# Reading a minibinder's interface with a fungal aldehyde dehydrogenase domain

The starting design is an 80-residue minibinder that lays its first strand along a strand of its target, an aldehyde dehydrogenase domain-containing protein from Aspergillus udagawae. Every structure and binding outcome here is computed, not measured.

Target sequence: MMGGQIPELQFSSLETISACISTTRKSFLEHRSRDVEFRLVQLRKLYWAVKDHEEDIVRACALDLNKPRFETEIAESGWLLNDIVFTTRNLHKRVKDEKADPLGCVLVIGTSNFPFQLSLGPVIGAIAAGNTVVIKPSENAPNSAVVIQKICEASLDPLCYSVVQGGVAETQALLAERWDKIFFTGGTNVGRIT

Starting design: DDDDDDNVQTFIVLLGAGPLGFVQFTARVEIDGDDITVTIEDIETPPNEDLLEEHEEVVKENEDEIKEELKELASYLKAN

Predicted complex (target, then binder):
């Protein structure tokens, strides 16, 4: 990224949203995300994309949240890197020990206060479980939303993992569809640690 | 064919906690015509099990707000 420049957030068209949903559902039904080696490759690629884009993550959090580098390294990028390592190291055990019903296609509705942890954190778990995912980062952290998409596009299989950008109208279009699980971040007071 | 299952949406709710990660729980949202019912279910046990009581307190303190947010979110399905 030249000089730390982050492009302006552009919302996805409803046509793009519909295509993303259809593609990620088809990929799940075809078992594209199920193979353990596929999941391991996705997790490894995501790890390096997060690590390689750490300067973008720090800059996005500074712009969106006035968050200092140290806080971002601990609670966002570093947190994700640690969770990916833990998940990768334990994947074979999890697959053997889980009496998992495959969940299917999962929606992640991201938030603005910990935009990377809370948008990508659920994705790590979904990859490990063999799910496909559509991610909608919060438009209220617009620089972070752009960087989240860049990280995903640099690392993850676009047929299994898609990013959709938008606000209320786009969220309504996503929620008009049936999802096996929806990750949602709520509560305005919980981010305070006392 | 189970119509009740078709009108149910499970949300996994995350409440941010910063460096400590997040508080996670499941909420079941049932949509029956104009009625939206939200039931808060399992609280995910954190990796450090000593924190579970703190997580339960956070969920309890935010329960009413979270239910209202989920009802509002689910109402968007009716607007479409």
């Amino acid at each position: 990224m030249m000089g730390g420049q982050i492009p302006e957030l552009q919302f996805s068209s409803l046509e793009t949203i519909s295509a993303c949903i259809s593609t990620t559902r088809k990929s799940f039904l075809e078992h594209r995300s199920r193979d353990v080696e596929f999941r391991l490759v996705q997790l490894r690629k995501l790890y390096w994309a997060v690590k390689d884009h750490e300067e973008d993550i720090v800059r996005a959090c500074a712009l969106d949240l006035n968050k200092p580098r140290f806080e971002t390294e601990i609670a966002e990028s570093g947190w994700l890197l640690n969770d990916i390592v833990f998940t990768t190291r334990n994947l074979h055990k999890r697959v053997k020990d889980e009496k998992a019903d495959p969940l299917g296609c999962v929606l992640v509705i991201g938030t603005s206060n910990f935009p990377f942890q809370l948008s990508l954190g659920p994705v790590i778990g979904a990859i490990a479980a063999g799910n496909t995912v559509v991610i909608k980062p919060s438009e209220n952290a617009p620089n972070s939303a752009v960087v989240i998409q860049k990280i995903c596009e640099a690392s993850l299989d676009p047929l299994c993992y898609s990013v959709v950008q938008g606000g209320v109208a786009e969220t309504q279009a996503l929620l008009a569809e049936r999802w096996d699980k929806i990750f949602f971040t709520g509560g305005t007071n919980v981010g305070r640690i006392t | 064919d189970d119509d009740d299952d078709d009108n149910v949406q499970t949300f996994i709710v995350l409440l941010g906690a910063g460096p400590l990660g997040f508080v996670q729980f499941t909420a079941r949202v049932e949509i029956d015509g104009d009625d939206i019912t939200v039931t808060i279910e399992d609280i995910e046990t954190p990796p450090n099990e000593d924190l579970l009581e703190e997580h339960e307190e956070v969920v309890k303190e935010n329960e009413d707000e979270i239910k209202e947010e989920l009802k509002e979110l689910a109402s968007y399905l009716k607007a479409n």

Binder residues Thr10, Ile12 and Leu14 form backbone hydrogen bonds with target Ile182, Phe184 and Gly186. The binder's helix covers target Phe184 with Glu69, Leu70 and Leu73, while binder Leu14 and Phe22 reach a patch around target Leu118.

All mutations are in the binder. Each mutant is compared with the parent sequence, the best design so far, and only an improvement is carried forward.

## 1. D6E and E69R

What happens to binding in the D6E, E69R mutant? It is predicted to fall. Binder Arg69 still meets target Phe184 but loses glutamate's hydrogen bond to the target's Gly187 backbone, plausibly because its side chain cannot accept one. Hydrogen bonds to target Trp179 and Thr188 also disappear, and D6E may contribute.

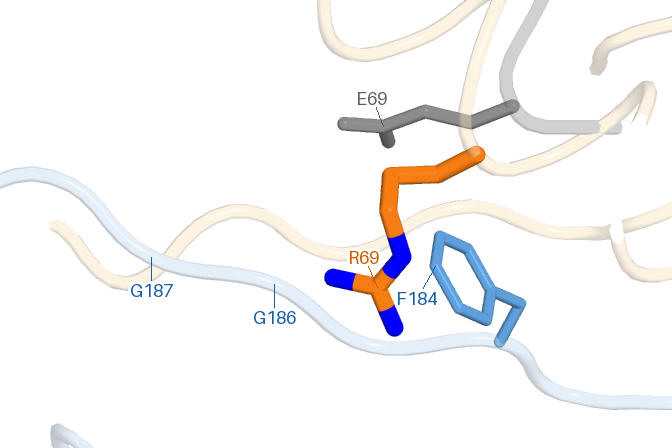
E69R beside target Phe184, Gly186 and Gly187, with the old side chain gray, the new one orange and target residues blue. Each close-up shows one of several predicted models, with close polar atoms joined by dashes; a bond that most other predictions lack is treated as absent in the text.

## 2. F11L and G21A

What is the expected effect of F11L with G21A? They are expected to diminish binding, and the binder can no longer be placed reliably. In the parent sequence, Phe11 rests on target Ile182 and Gly21 grazes target Trp79 and Gln117. Lost aromatic surface or a crowded loop could be responsible.

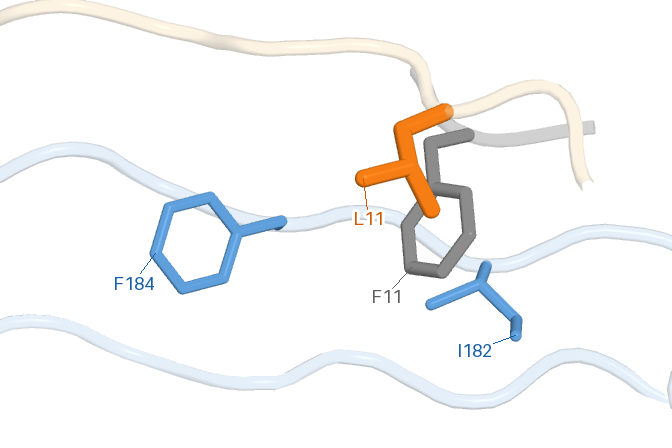
F11L beside target Ile182 and Phe184.

## 3. D5A and A79P

Do D5A and A79P weaken binding? No, predicted binding looks unaffected. Binder Asp5 only brushes target Arg178, and position 79 has no lasting contact before or after, so these loop residues probably have little to lose.

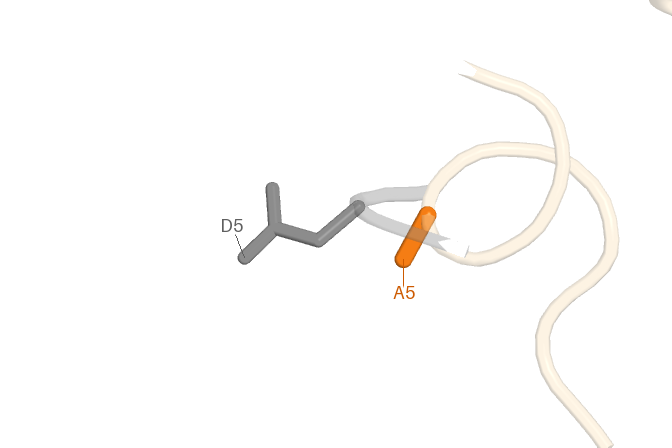
D5A, with the old binder laid onto the new pose and no target residue close enough to draw.

## 4. F22I

Does F22I cost us any binding? Yes, predicted binding drops. Binder Ile22 meets target Trp79, Gln117 and Leu118 as phenylalanine does, but binder Leu14, Gly18 and Pro19 lose contacts with target Leu118, Gln117 and Ile74, respectively. The broad ring may seat this whole region better than a smaller, branched side chain.

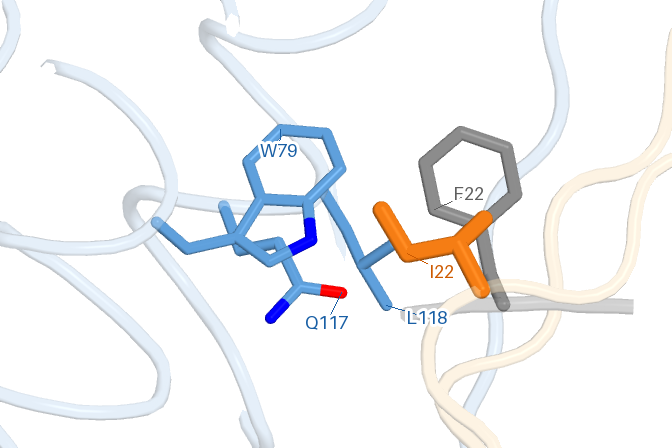
F22I beside target Trp79, Gln117 and Leu118.

## 5. V8L, G16T and L70I

What happens with V8L, G16T and L70I? Predicted binding goes down, and the binder's placement becomes uncertain. Binder Gly16 lies near target Leu118 and Val190, where threonine might not fit, while L70I reshapes a side chain touching target Phe184. Binder Val8 has no stable contact, but no mutation can be singled out.

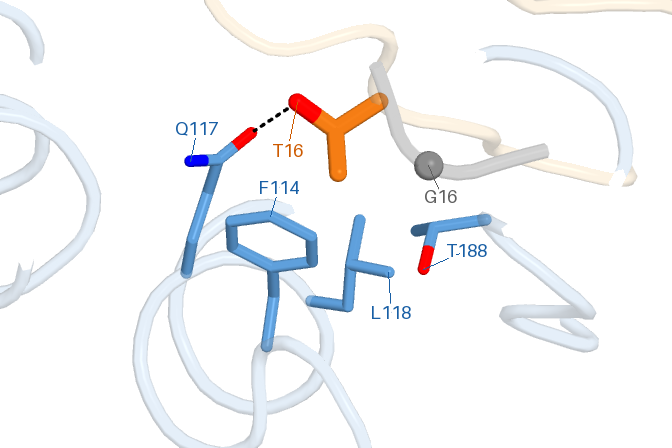
G16T beside target Phe114, Gln117, Leu118 and Thr188.

## 6. Y76E

What should we expect from Y76E? Essentially no effect on predicted binding. Binder Tyr76 leans against target Gln172, whereas glutamate only skims it and target Val168. The ring appears dispensable in this setting.

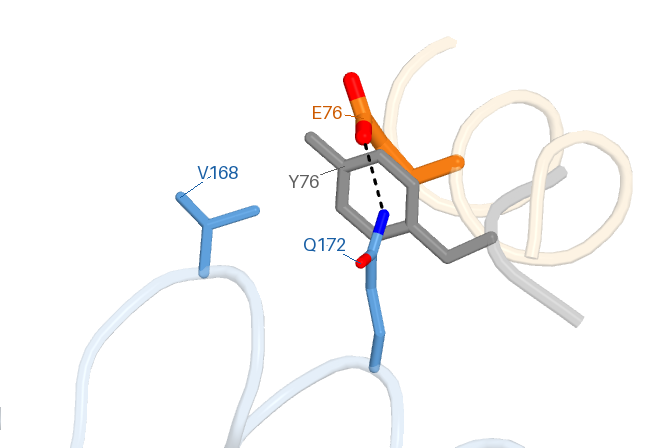
Y76E beside target Val168 and Gln172.

## 7. D6A and L15A

Do D6A and L15A weaken binding? Yes, they are predicted to. Binder Leu15 covers target Gly186 and Val190, while the shorter alanine meets target Thr188, whose hydrogen bonds with binder Glu65 vanish. Reduced hydrophobic coverage is a plausible cause, although D6A also removes a faint contact with target Arg178.

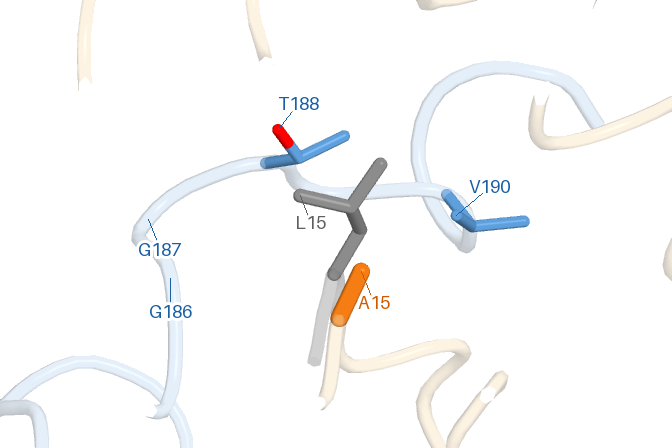
L15A beside target Gly186, Gly187, Thr188 and Val190.

## 8. I12V and A17D

Do I12V and A17D cost us anything? No, the mutant gains predicted binding and becomes the parent sequence. Binder Val12, well suited to a strand, keeps isoleucine's backbone pairing and its contacts with target Lys181 and Phe183. Binder Asp17 merely grazes target Phe114, and the adjoining loop loses contacts with target Ile74, Trp79 and Gln117. The contacts do not explain this gain.

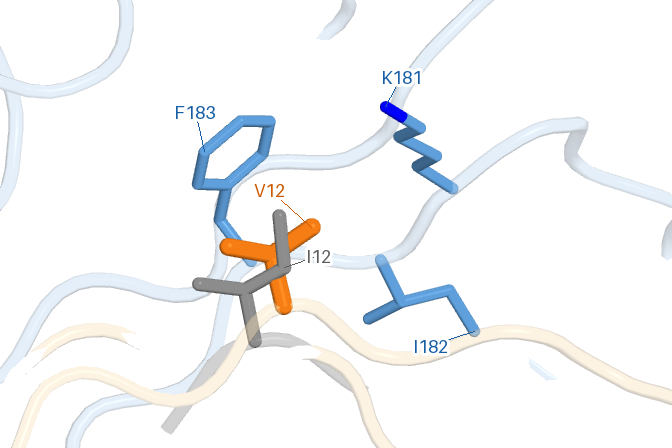
I12V beside target Lys181, Ile182 and Phe183.

## 9. V13Q and Y76F

What happens with V13Q and Y76F? Predicted binding falls sharply, leaving no trustworthy arrangement of the complex. Binder Val13 sits against target Phe184, where a polar glutamine could be costly to bury. Y76F preserves the ring that meets target Gln172 and Leu175, so V13Q is the likelier cause, though it is not tested alone.

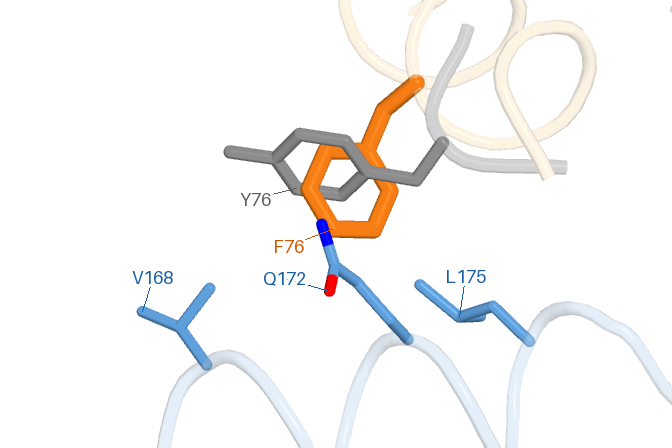
Y76F beside target Val168, Gln172 and Leu175.

## 10. L14Q and Y76E

What is the expected effect of L14Q with Y76E? Binding is expected to diminish. Binder Gln14 keeps the backbone bonds to target Phe184 and Gly186, while binder Glu76 loosens contact with target Gln172 and Leu175. Y76E alone is neutral in an earlier parent sequence, so suspicion falls on placing an amide near hydrophobic target Leu118 and Pro122.

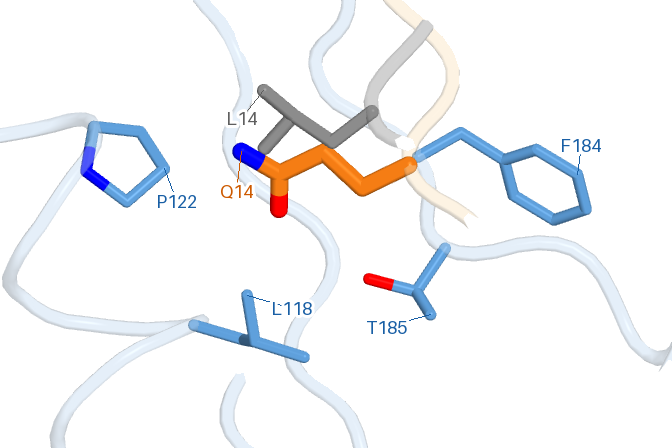
L14Q beside target Leu118, Pro122, Phe184 and Thr185.

## 11. L14N, L15P and D17S

Do L14N, L15P and D17S weaken binding? Yes, greatly in the prediction, and no dependable binding geometry emerges. Proline lacks a backbone amide hydrogen and may distort the strand beside target Gly186, while asparagine makes binder position 14 polar. Neither effect can be separated from that of D17S, near target Phe114.

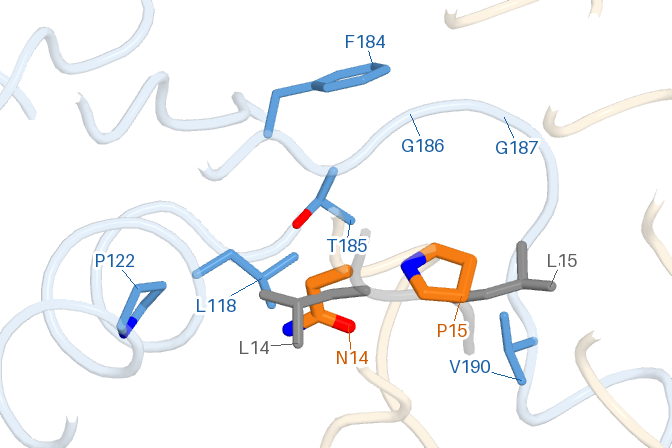
L14N and L15P beside target Leu118, Pro122, Phe184 through Gly187, and Val190.

## 12. D17E, V58A and E65D

Is there a cost to D17E, V58A and E65D? Yes, predicted binding declines. The longer binder Glu17 reaches target Phe114 more fully, and binder Asp65 still meets target Val190. Binder Ala58, however, loses valine's contact with target Ile193, a hydrophobic loss that may outweigh the gain.

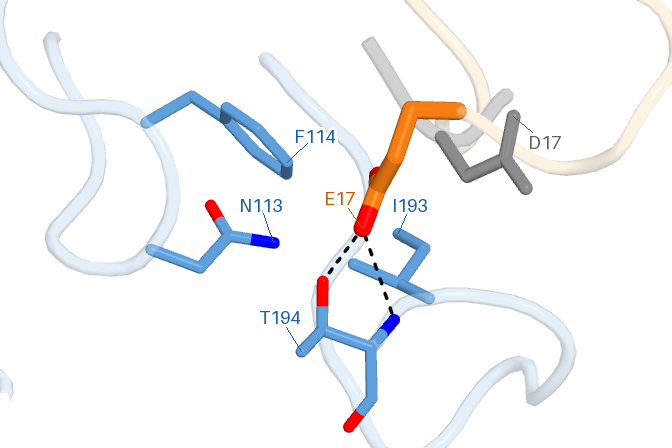
D17E beside target Asn113, Phe114, Ile193 and Thr194.

## 13. D5Q and V8Q

What happens with D5Q and V8Q? Predicted binding stays put. Binder position 5 gives up a backbone hydrogen bond to target Arg178, and neither glutamine finds a lasting partner. That bond seems to contribute little.

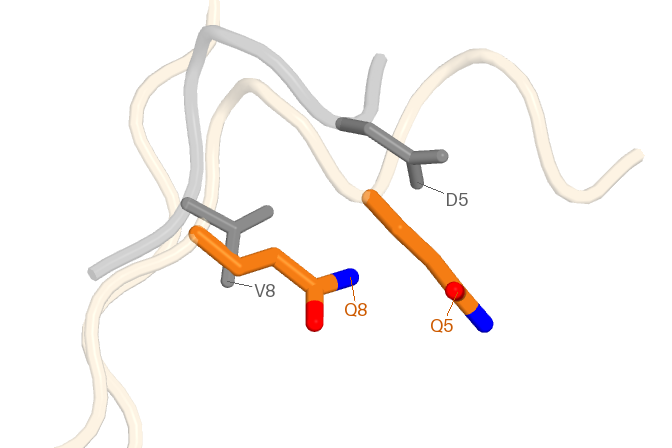
D5Q and V8Q, with no target residue near enough to show.

## 14. D6N, E65I and N80L

What should we expect from D6N, E65I and N80L? No appreciable change in predicted binding. Binder Asn6 trades aspartate's salt bridge with target Arg178 for a hydrogen bond, and binder Ile65 and Leu80 make no persistent contact. Binder Phe11 gains contact with target Phe184, perhaps compensating.

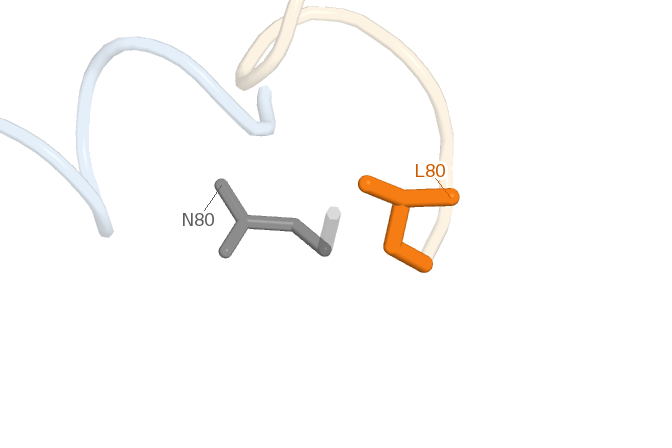
N80L, with the old binder superposed on the new pose and no target residue within drawing range.

## 15. E54I

Does E54I weaken binding? No, it is predicted to strengthen it, and the mutation joins the parent sequence. Neither side chain at this helix position steadily touches the target. Yet binder Leu14 and Pro19 regain target Pro122 and Ile74, and binder Gly18 recovers its backbone hydrogen bond to target Gln117. The benefit is presumably indirect, perhaps through better positioning of the loop.

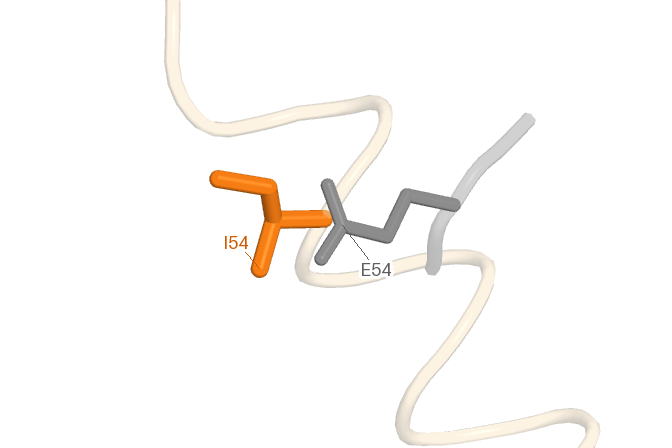
E54I, with no target residue close enough to appear.

## 16. F11L, E69Q and L73F

Do F11L, E69Q and L73F cost us binding? Yes, the predicted loss is large. Binder Phe73 adds contacts with target Ile109 and Leu175, and binder Gln69 keeps the hydrogen bond to target Gly187. But binder positions 11, 13 and 69 all lose touch with target Phe184, suggesting that the combination disrupts the close fit around that ring.

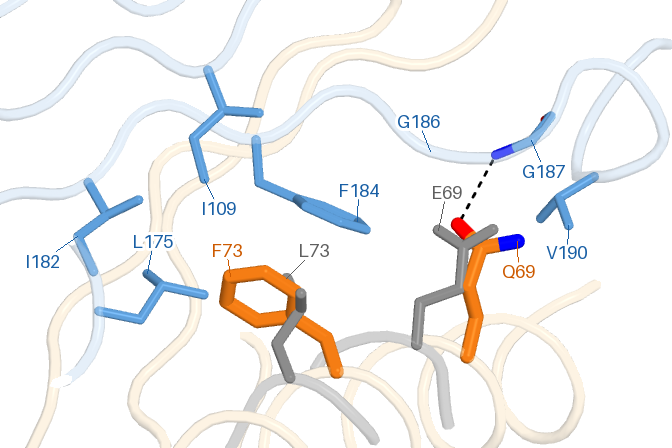
E69Q and L73F among target residues including Ile109, Leu175, Phe184 and Gly187.

## 17. L14N, F22I and P47L

What happens with L14N, F22I and P47L? Predicted binding drops steeply. Binder Asn14 keeps its backbone bonds but exchanges target Pro122 for Leu118 and Thr185. Binder Ile22 only brushes target Gln117 and Leu118, and binder Leu47 loses proline's contact with target Phe86. F22I is unfavorable alone, and the other mutations may compound the loss of nonpolar contact.

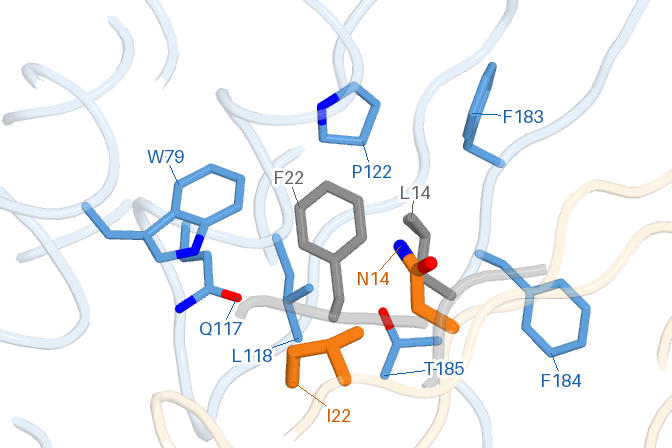
L14N and F22I among target residues including Trp79, Gln117, Leu118 and Pro122.

## 18. D6E, L14F and L77F

What is the expected effect of D6E, L14F and L77F? They are expected to enhance binding, and all are kept. Binder Phe14 retains the strand pairing and spreads beyond target Pro122 to Leu118, Phe183 and Thr185, plausibly filling this largely hydrophobic patch better than leucine. Binder Phe77 meets target Glu177 and Arg178 instead of Leu175, and binder Glu6 replaces a salt bridge to target Arg178 with a backbone hydrogen bond. Some binder loop contacts lapse, and the credit belongs to the combination.

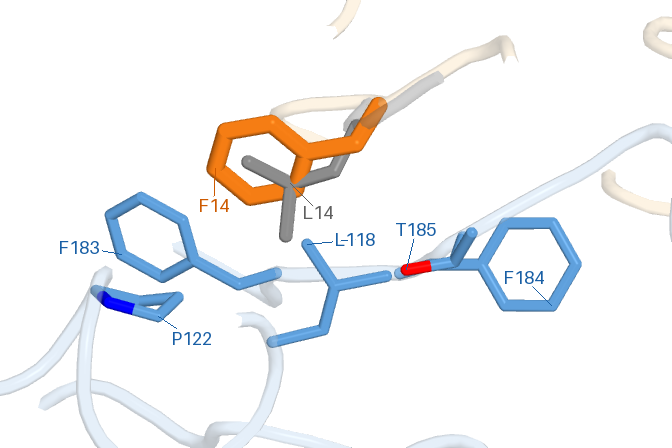
L14F beside target Leu118, Pro122, Phe183, Phe184 and Thr185.

## What this target wants from a binder

The best design carries D6E, I12V, L14F, A17D, E54I and L77F. It is predicted to bind far better than the starting design, with a confidently modelled interface.

Final design: DDDDDENVQTFVVFLGDGPLGFVQFTARVEIDGDDITVTIEDIETPPNEDLLEIHEEVVKENEDEIKEELKELASYFKAN

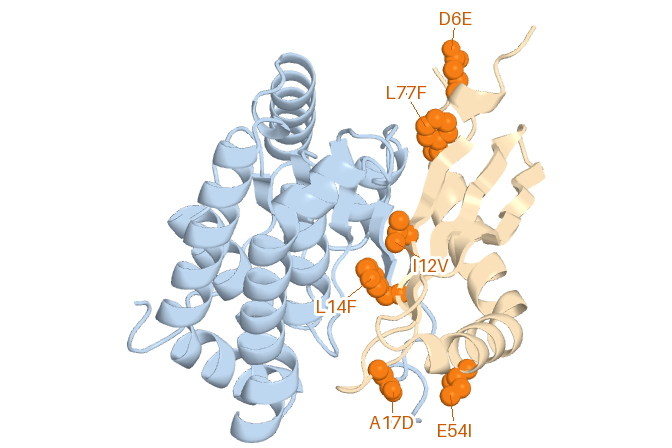
The whole final complex, with the target pale blue, the binder pale orange and side chains that differ from the start as orange spheres.

The predictions favor a binder strand whose positions 10, 12 and 14 pair with the target backbone from Ile182 to Gly186. Its preferred side chains are mostly hydrophobic: phenylalanine at 11, valine at 12 and 13, a large nonpolar residue at 14 and leucine at 15. In the following loop, binder Phe22 is favored over isoleucine beside target Leu118.

On the binder's helix, they favor Leu70 and Leu73 around target Phe184, with binder Glu69 accepting a hydrogen bond from target Gly187. Binder Ile54 helps without direct contact, while binder positions 5, 76, 79 and 80 appear more forgiving.

The predictions discourage polar residues at binder positions 13 and 14, proline in the pairing strand, and combinations that loosen the cluster around target Phe184. These cautions come from mutants with several mutations, so each remains an inference.